The starting design is a 78-residue minibinder against an SMI1/KNR4 family protein from Streptomyces.

Target sequence: MFVDAELLHIADTLKARELFPEAWCSFGESRLRAGELPEDPEVVARLLPGELDAEEIAGEDVLGRFLPLAAPEAREQLAWMGLHWPAVPELGLDLEYARTGVQMCINSTAEHEPAVGHAVYVHVRGGEDERAHHLAGLVGQAVIGPGEEGW

Starting binder sequence: SRKFYKKPLKRLLAKGELGPKYQKAAEEDLKEVEEEEKTGKKKDKYKSFKLDIDPEKITPQEAAKIARKLAAYAVRNQ

Here is the predicted structure of the unmutated complex.
Amino acid sequence: MFVDAELLHIADTLKARELFPEAWCSFGESRLRAGELPEDPEVVARLLPGELDAEEIAGEDVLGRFLPLAAPEAREQLAWMGLHWPAVPELGLDLEYARTGVQMCINSTAEHEPAVGHAVYVHVRGGEDERAHHLAGLVGQAVIGPGEEGW
Amino acid sequence: SRKFYKKPLKRLLAKGELGPKYQKAAEEDLKEVEEEEKTGKKKDKYKSFKLDIDPEKITPQEAAKIARKLAAYAVRNQ
Repeated sequence: MFVDAELLHIADTLKARELFPEAWCSFGESRLRAGELPEDPEVVARLLPGELDAEEIAGEDVLGRFLPLAAPEAREQLAWMGLHWPAVPELGLDLEYARTGVQMCINSTAEHEPAVGHAVYVHVRGGEDERAHHLAGLVGQAVIGPGEEGW
Repeated sequence: SRKFYKKPLKRLLAKGELGPKYQKAAEEDLKEVEEEEKTGKKKDKYKSFKLDIDPEKITPQEAAKIARKLAAYAVRNQ
């Protein structure tokens, strides 16, 4: 699982230093581990805004630790990559590795551009539109519109 | 979407924890993504579908629950 979030405030950035010391932080062209961030709030303030990148092992609950970190208006991207969608024999869908998974977009589009509100995307292999409909159905939802450019 | 996939994919490859089959597949995916960037041609090999949820009414916590259920469905059957 991979997460990417804006760091907009001193407090959020200092929390990232303590909670996600191994995560990457970017400030302009500079890149460092969050654990290497300065402790001085005035120094942090001059770095902002930043971006935090983290990765977690599959099945670990990053959401409980990560969602409270970022400001409510911050852009966030959360992706479960490398998910093999289970076979669905009644739809003729086989299990295989692909550039597939789930993406959650907070205040952003799938391209990480600013947007009003939040979205969830399912990523599937081309020609497997029925899989996307099936996945949406598993969570009591439908898909909207035709498929977009995938991963 | 492709930008977001490429960055995590590079990090995943650098960890070297995939095993030989999946490592090779991920390397081929990265090469494919980079070729698509160079040519500017859109490929229809992969598609993304937005769930029909009101973006202004769903909370981050509700979106996270939906996404986690889908991820758990995939992991449970691997």

The binder has three helices and a short strand. The strand and its flanking loops, roughly positions 45 to 52, form backbone hydrogen bonds with the target, including its V120, V122 and V124. Helix 1 lies over target F2 and M81, helix 2 presents acidic side chains to target R99, and helix 3 covers a largely hydrophobic surface around target W80, M104 and L135.

All structures and binding effects here are computed estimates that still await experimental testing. Each mutant is compared with the baseline, the best design up to that point.

## Mutant 1

The replacements are F to L at position 4, R to H at 11 and L to W at 70. Computed binding stays about level. The large W70 ring keeps leucine's partners and also reaches target W85, V120 and V122. Meanwhile, L4 loses target A79, and H11 trades a salt bridge with target E55 for a hydrogen bond. Gains and losses may cancel.

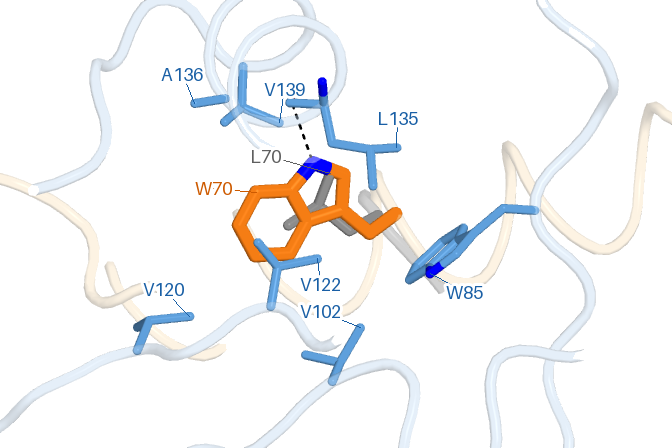
L to W at 70 beside target W85, V102 and L135, with the old side chain gray, the new one orange and target residues blue. These views use one predicted model apiece and draw its polar contacts as dashes; some don't hold up in repeat predictions, and the text doesn't count them.

## Mutant 2

Changing E to A at position 32, K to R at 47 and I to L at 58 has a neutral predicted effect. A32 cannot pair with target R99, but binder D29 picks up a salt bridge there, perhaps compensating. On the strand, R47 preserves both the backbone bond to target V124 and the charge pairing with D129. L58 still rests on target H118.

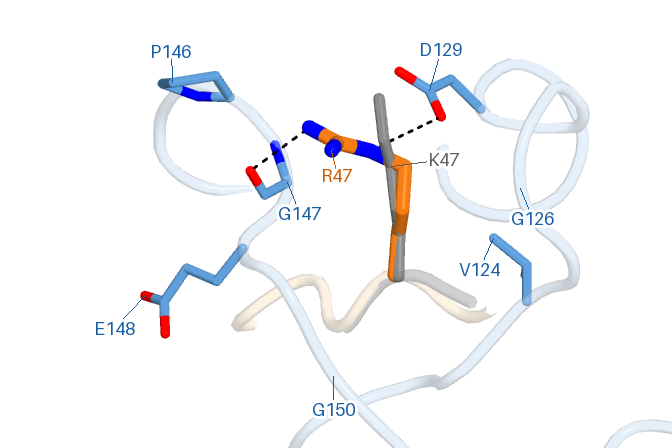
K to R at 47, with target V124, D129 and G147.

## Mutant 3

R to G at position 2, E to Q at 36 and E to D at 56 are expected to make little difference. Binder positions 2 and 36 give up salt bridges to target E149 and R99, respectively, and the shorter D56 slips off target V116. Binder D29 again pairs with R99. The lost bridges appear dispensable in this combination.

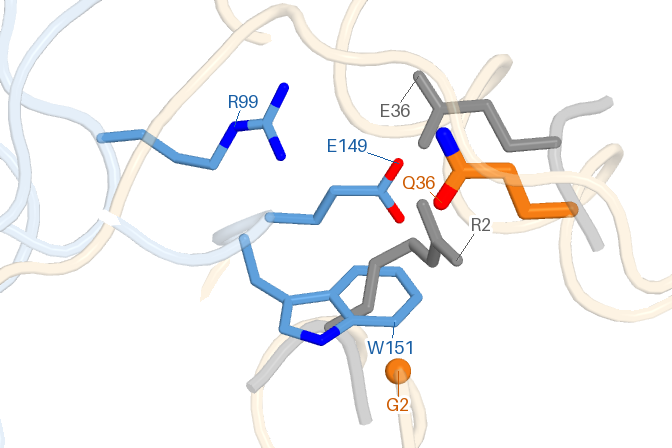
R to G at 2 and E to Q at 36, near target R99, E149 and W151.

## Mutant 4

Helix 1 receives Y to W at position 5, P to V at 8 and L to F at 12. The mutant is expected to bind much like the baseline. W5 retains target M81 and W151 but leaves R99, while V8 and F12 cover the same target residues as their predecessors. The extra bulk finds no new partners.

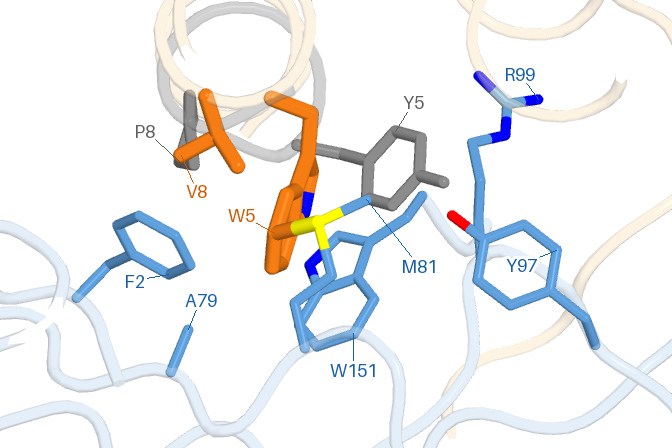
Y to W at 5 and P to V at 8, with target F2, M81 and W151.

## Mutant 5

With R to S at position 2, K to L at 50 and R to K at 68, computed binding hardly moves. L50 reproduces lysine's contacts with target A119, Y121 and I144, suggesting that this site uses the hydrocarbon part of the side chain more than its charge. S2 loses the bridge to target E149, and K68 only grazes the target.

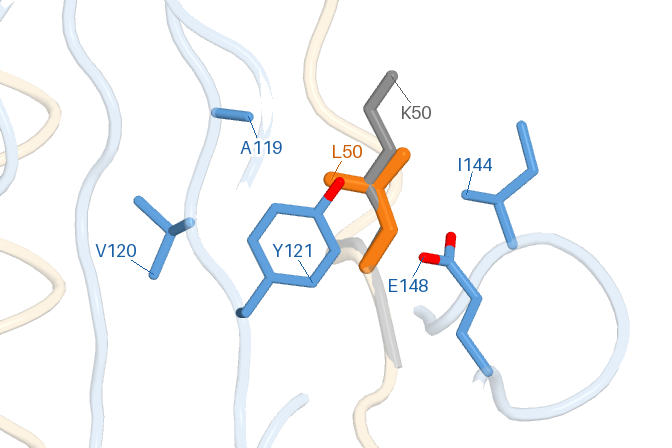
K to L at 50, beside target A119, Y121 and I144.

## Mutant 6

This mutant combines E to Y at position 36, F to R at 49 and D to V at 52. Computed binding goes down. F49 lies in a largely nonpolar patch that includes target V124, A132 and V143. Arginine gains a salt bridge to target D129 but abandons most of that packing, along with the backbone bond to V122. Binder V52 also loses the backbone bond to target A142, and Y36 has no lasting contact. Disrupted backbone pairing is a plausible cause. The starting design remains the baseline.

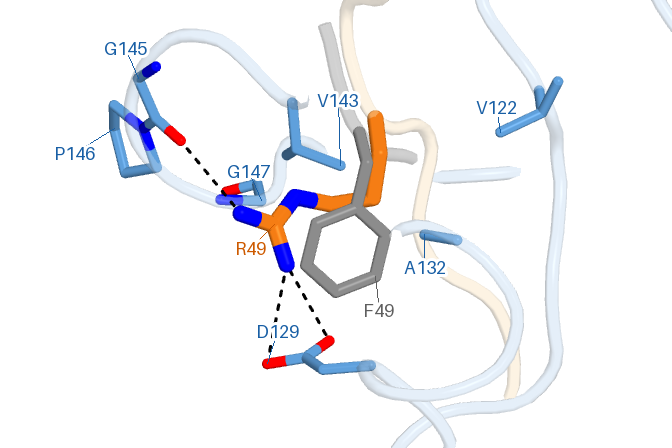
F to R at 49, with target V122, D129, A132 and V143.

## Mutant 7

Here the replacements are P to G at position 8, A to H at 26 and F to L at 49. The result is expected to be a stronger binder. L49 keeps the backbone bond to target V122 and nonpolar contact with A132 and V143, though it covers less than phenylalanine. G8 and H26 only brush the target. Binder F4 now reaches target D4 and M81, so removing the proline may let helix 1 settle differently, but no single replacement can be credited. All three carry forward into the new baseline.

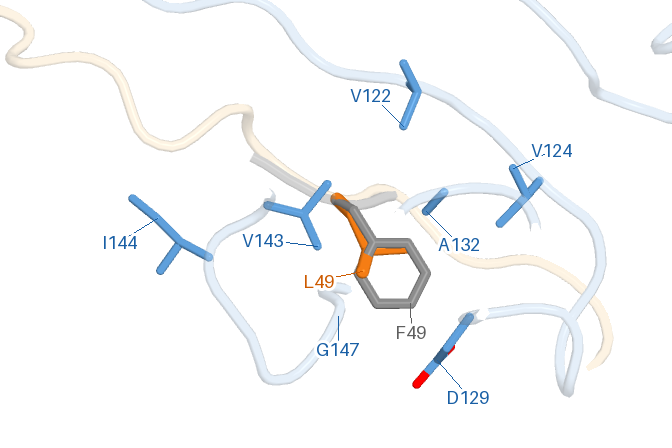
F to L at 49, with target V122, A132 and V143.

## Mutant 8

F to Y at position 4, Y to D at 22 and Y to V at 73 leave predicted binding roughly unchanged. Y4 occupies nearly the same surface as phenylalanine. D22 keeps target H84 but loses Y97, and V73 keeps target P86 and L138 but loses W85 and L135. Neither original tyrosine seems essential here.

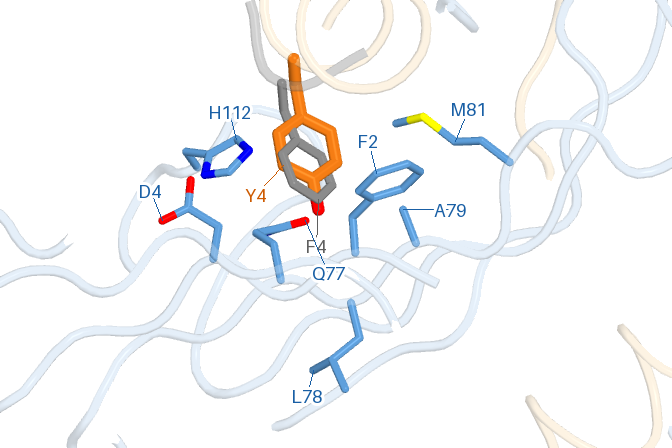
F to Y at 4, near target Q77, A79, M81 and H112.

## Mutant 9

F to Y at position 4 returns, now with K to H at 47 and K to W at 50. The predicted effect is negative. This time Y4 loses target Q77, A79 and M81. H47 reduces the salt bridge with target D129 to a hydrogen bond, while W50 retains lysine's contacts. Because Y4 is tolerated in mutant 8, the strand replacements or the combination may be responsible, but the contacts do not settle it. The baseline stays.

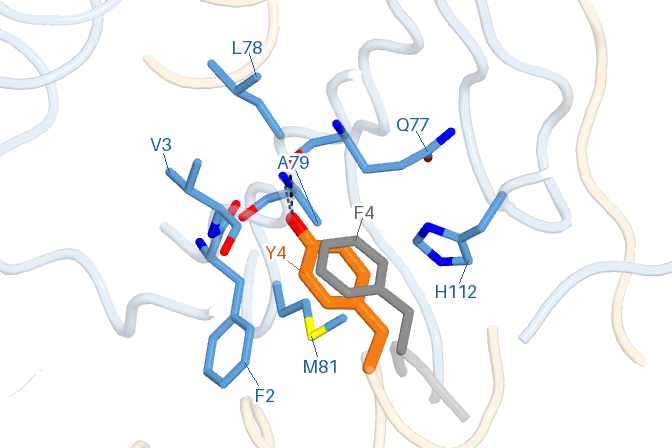
F to Y at 4, with target F2, M81 and H112.

## Mutant 10

The replacements are L to F at position 49, Y to F at 73 and A to Q at 74. Together they are expected neither to help nor to hurt. The restored F49 regains target V124 and D129, F73 holds on to target L138 alone, and Q74 adds target H84. Position 49 seems to accept either hydrophobic residue, which cautions against crediting leucine for mutant 7.

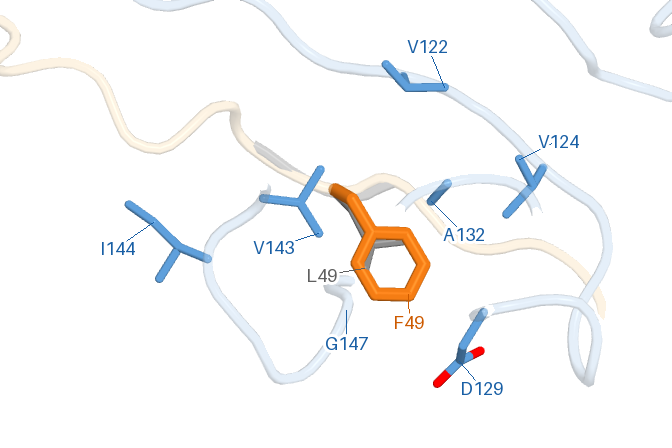
L to F at 49, among target V124, A132 and V143.

## Mutant 11

With D to H at position 44, R to K at 68 and A to Q at 74, computed binding goes up. The longer Q74 lies along target L83, H84 and W85, where alanine misses H84. K68 keeps target L63 but loses arginine's salt bridges to target E56 and D61, and H44 merely skims target R125. Removing an acid near that arginine might help, but the contacts offer no clear explanation, and K68 and Q74 have each appeared in a neutral mutant. All three join the baseline.

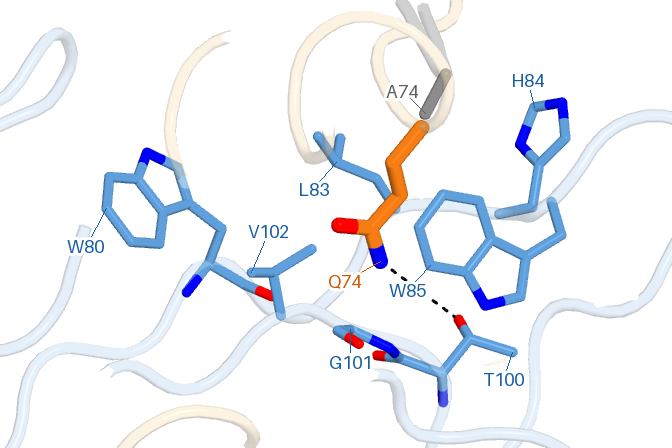
A to Q at 74, beside target L83, H84 and W85.

## Mutant 12

Y to F at position 22, Y to R at 46 and P to A at 55 are expected to hurt. F22 and A55 preserve the old contacts, leaving position 46 as the likeliest cause. Its tyrosine rests against target A98, R99, R125 and G150. Arginine keeps the backbone bond to G150 and gains W151, but loses A98 and R125 and brings a positive charge close to target R99. Mutant 11 remains the baseline.

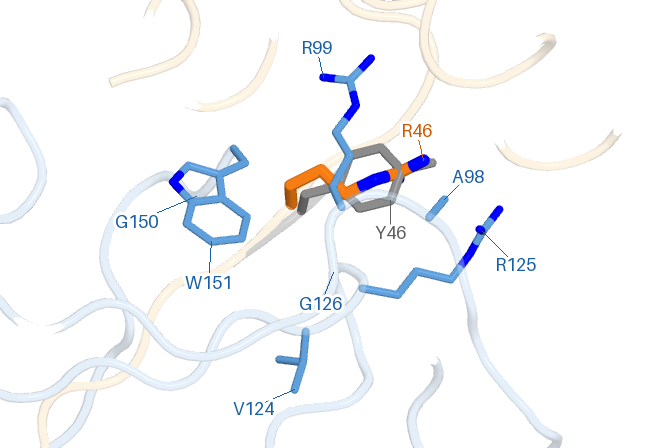
Y to R at 46, with target A98, R99, R125 and G150.

## Mutant 13

Computed binding holds steady after E to S at position 32, E to L at 56 and Q to R at 61. S32 substitutes a hydrogen bond for the salt bridge with target R99. L56 touches target V116 just as glutamate does, and R61 settles against target L67. These positions appear to tolerate quite different chemistry.

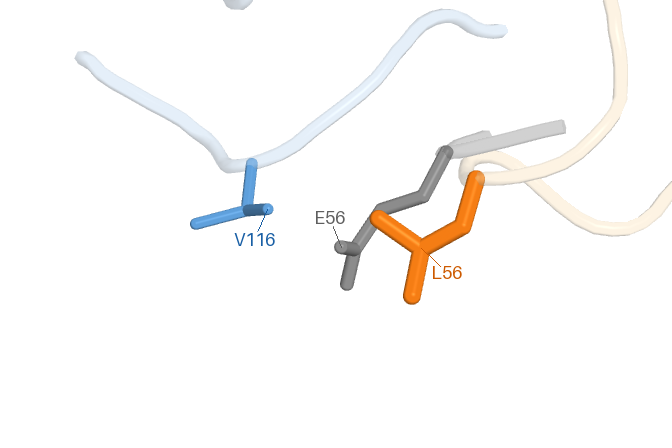
E to L at 56, next to target V116.

## Mutant 14

Changing Y to V at position 5, Y to L at 46 and K to L at 47 is expected to give a weaker binder. The small V5 keeps only target W151, losing M81 and R99, including a hydrogen bond to R99's backbone. L46 loses target A98, and L47 cannot form a salt bridge with target D129. The backbone bonds at 46 and 47 survive, which points toward the side chains, perhaps the two missing rings around target R99. The baseline is kept.

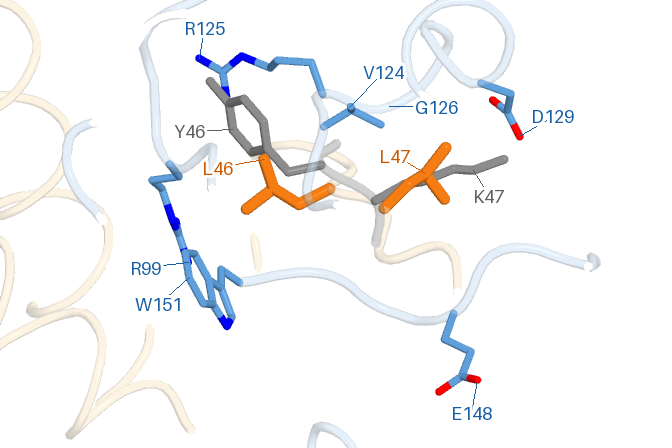
Y to L at 46 and K to L at 47, near target R99, R125 and D129.

## Mutant 15

For Y to F at position 5, R to D at 11 and L to M at 18, the predicted effect is negative. F5 keeps tyrosine's packing but lacks the hydroxyl to bond with the backbone of target R99. D11 loses the salt bridge to target D53 and puts a negative charge near target E55. Position 18 makes no lasting contact either way. With tryptophan at 5 tolerated earlier, the charge reversal is a reasonable suspect. The baseline does not change.

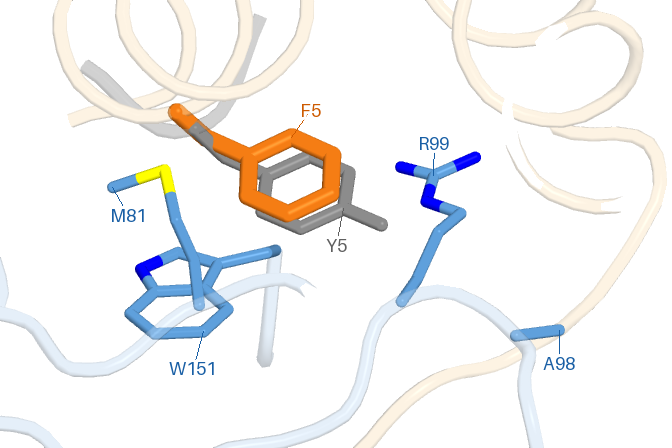
Y to F at 5, with target M81, R99 and W151.

## Mutant 16

K to E at position 47, K to M at 50 and E to D at 56 leave computed binding about the same. E47 faces a like charge in target D129 yet keeps the backbone bond to V124. M50 matches lysine's contacts, and D56 draws back from target V116. Tolerance of this charge reversal suggests that losing the D129 bridge does not by itself explain mutants 9 and 14.

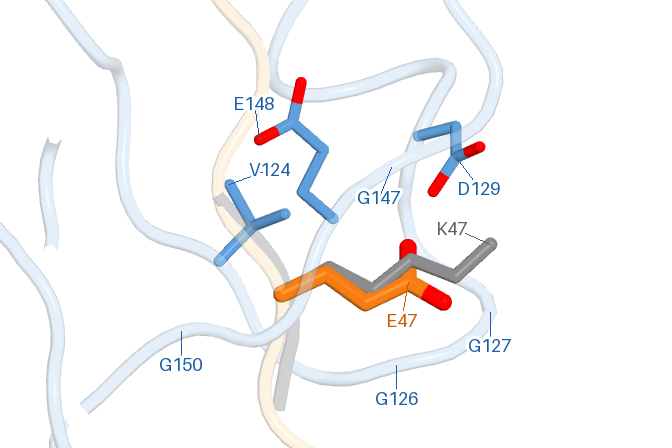
K to E at 47, with target V124, G126 and D129.

## What the predictions favor

The best design overall is mutant 11, which is expected to bind more strongly than the start and has a confidently predicted interface. It carries G8, H26, H44, L49, K68 and Q74.

Final binder sequence: SRKFYKKGLKRLLAKGELGPKYQKAHEEDLKEVEEEEKTGKKKHKYKSLKLDIDPEKITPQEAAKIAKKLAAYQVRNQ

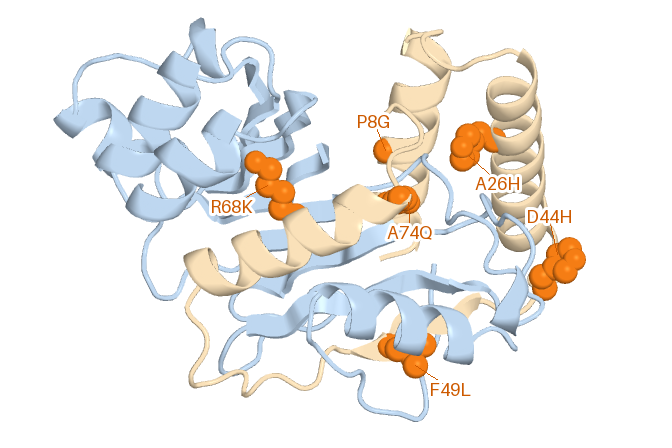
The final complex, with the target pale blue, the binder pale orange and the changed side chains as orange spheres.

The predictions favor intact backbone pairing along binder positions 45 to 52. Within that stretch, they prefer tyrosine at 46 and a hydrophobic leucine or phenylalanine at 49. Position 47 accepts either charge, and 50 accepts lysine, leucine or methionine.

Elsewhere, the favored designs keep an aromatic ring at binder position 5 against target M81 and W151, and avoid an acid at 11, which faces target D53 and E55. Helix 2 keeps acidic partners for target R99, though individual bridges appear expendable. Helix 3 supplies nonpolar contact through A63, A64, A67, L70 and A71.

The main things to avoid are arginine at 46 or 49, aspartate at 11, small side chains in place of the tyrosines at 5 and 46, and changes that break the backbone pairing. Since every mutant combines several replacements, these preferences remain inferences.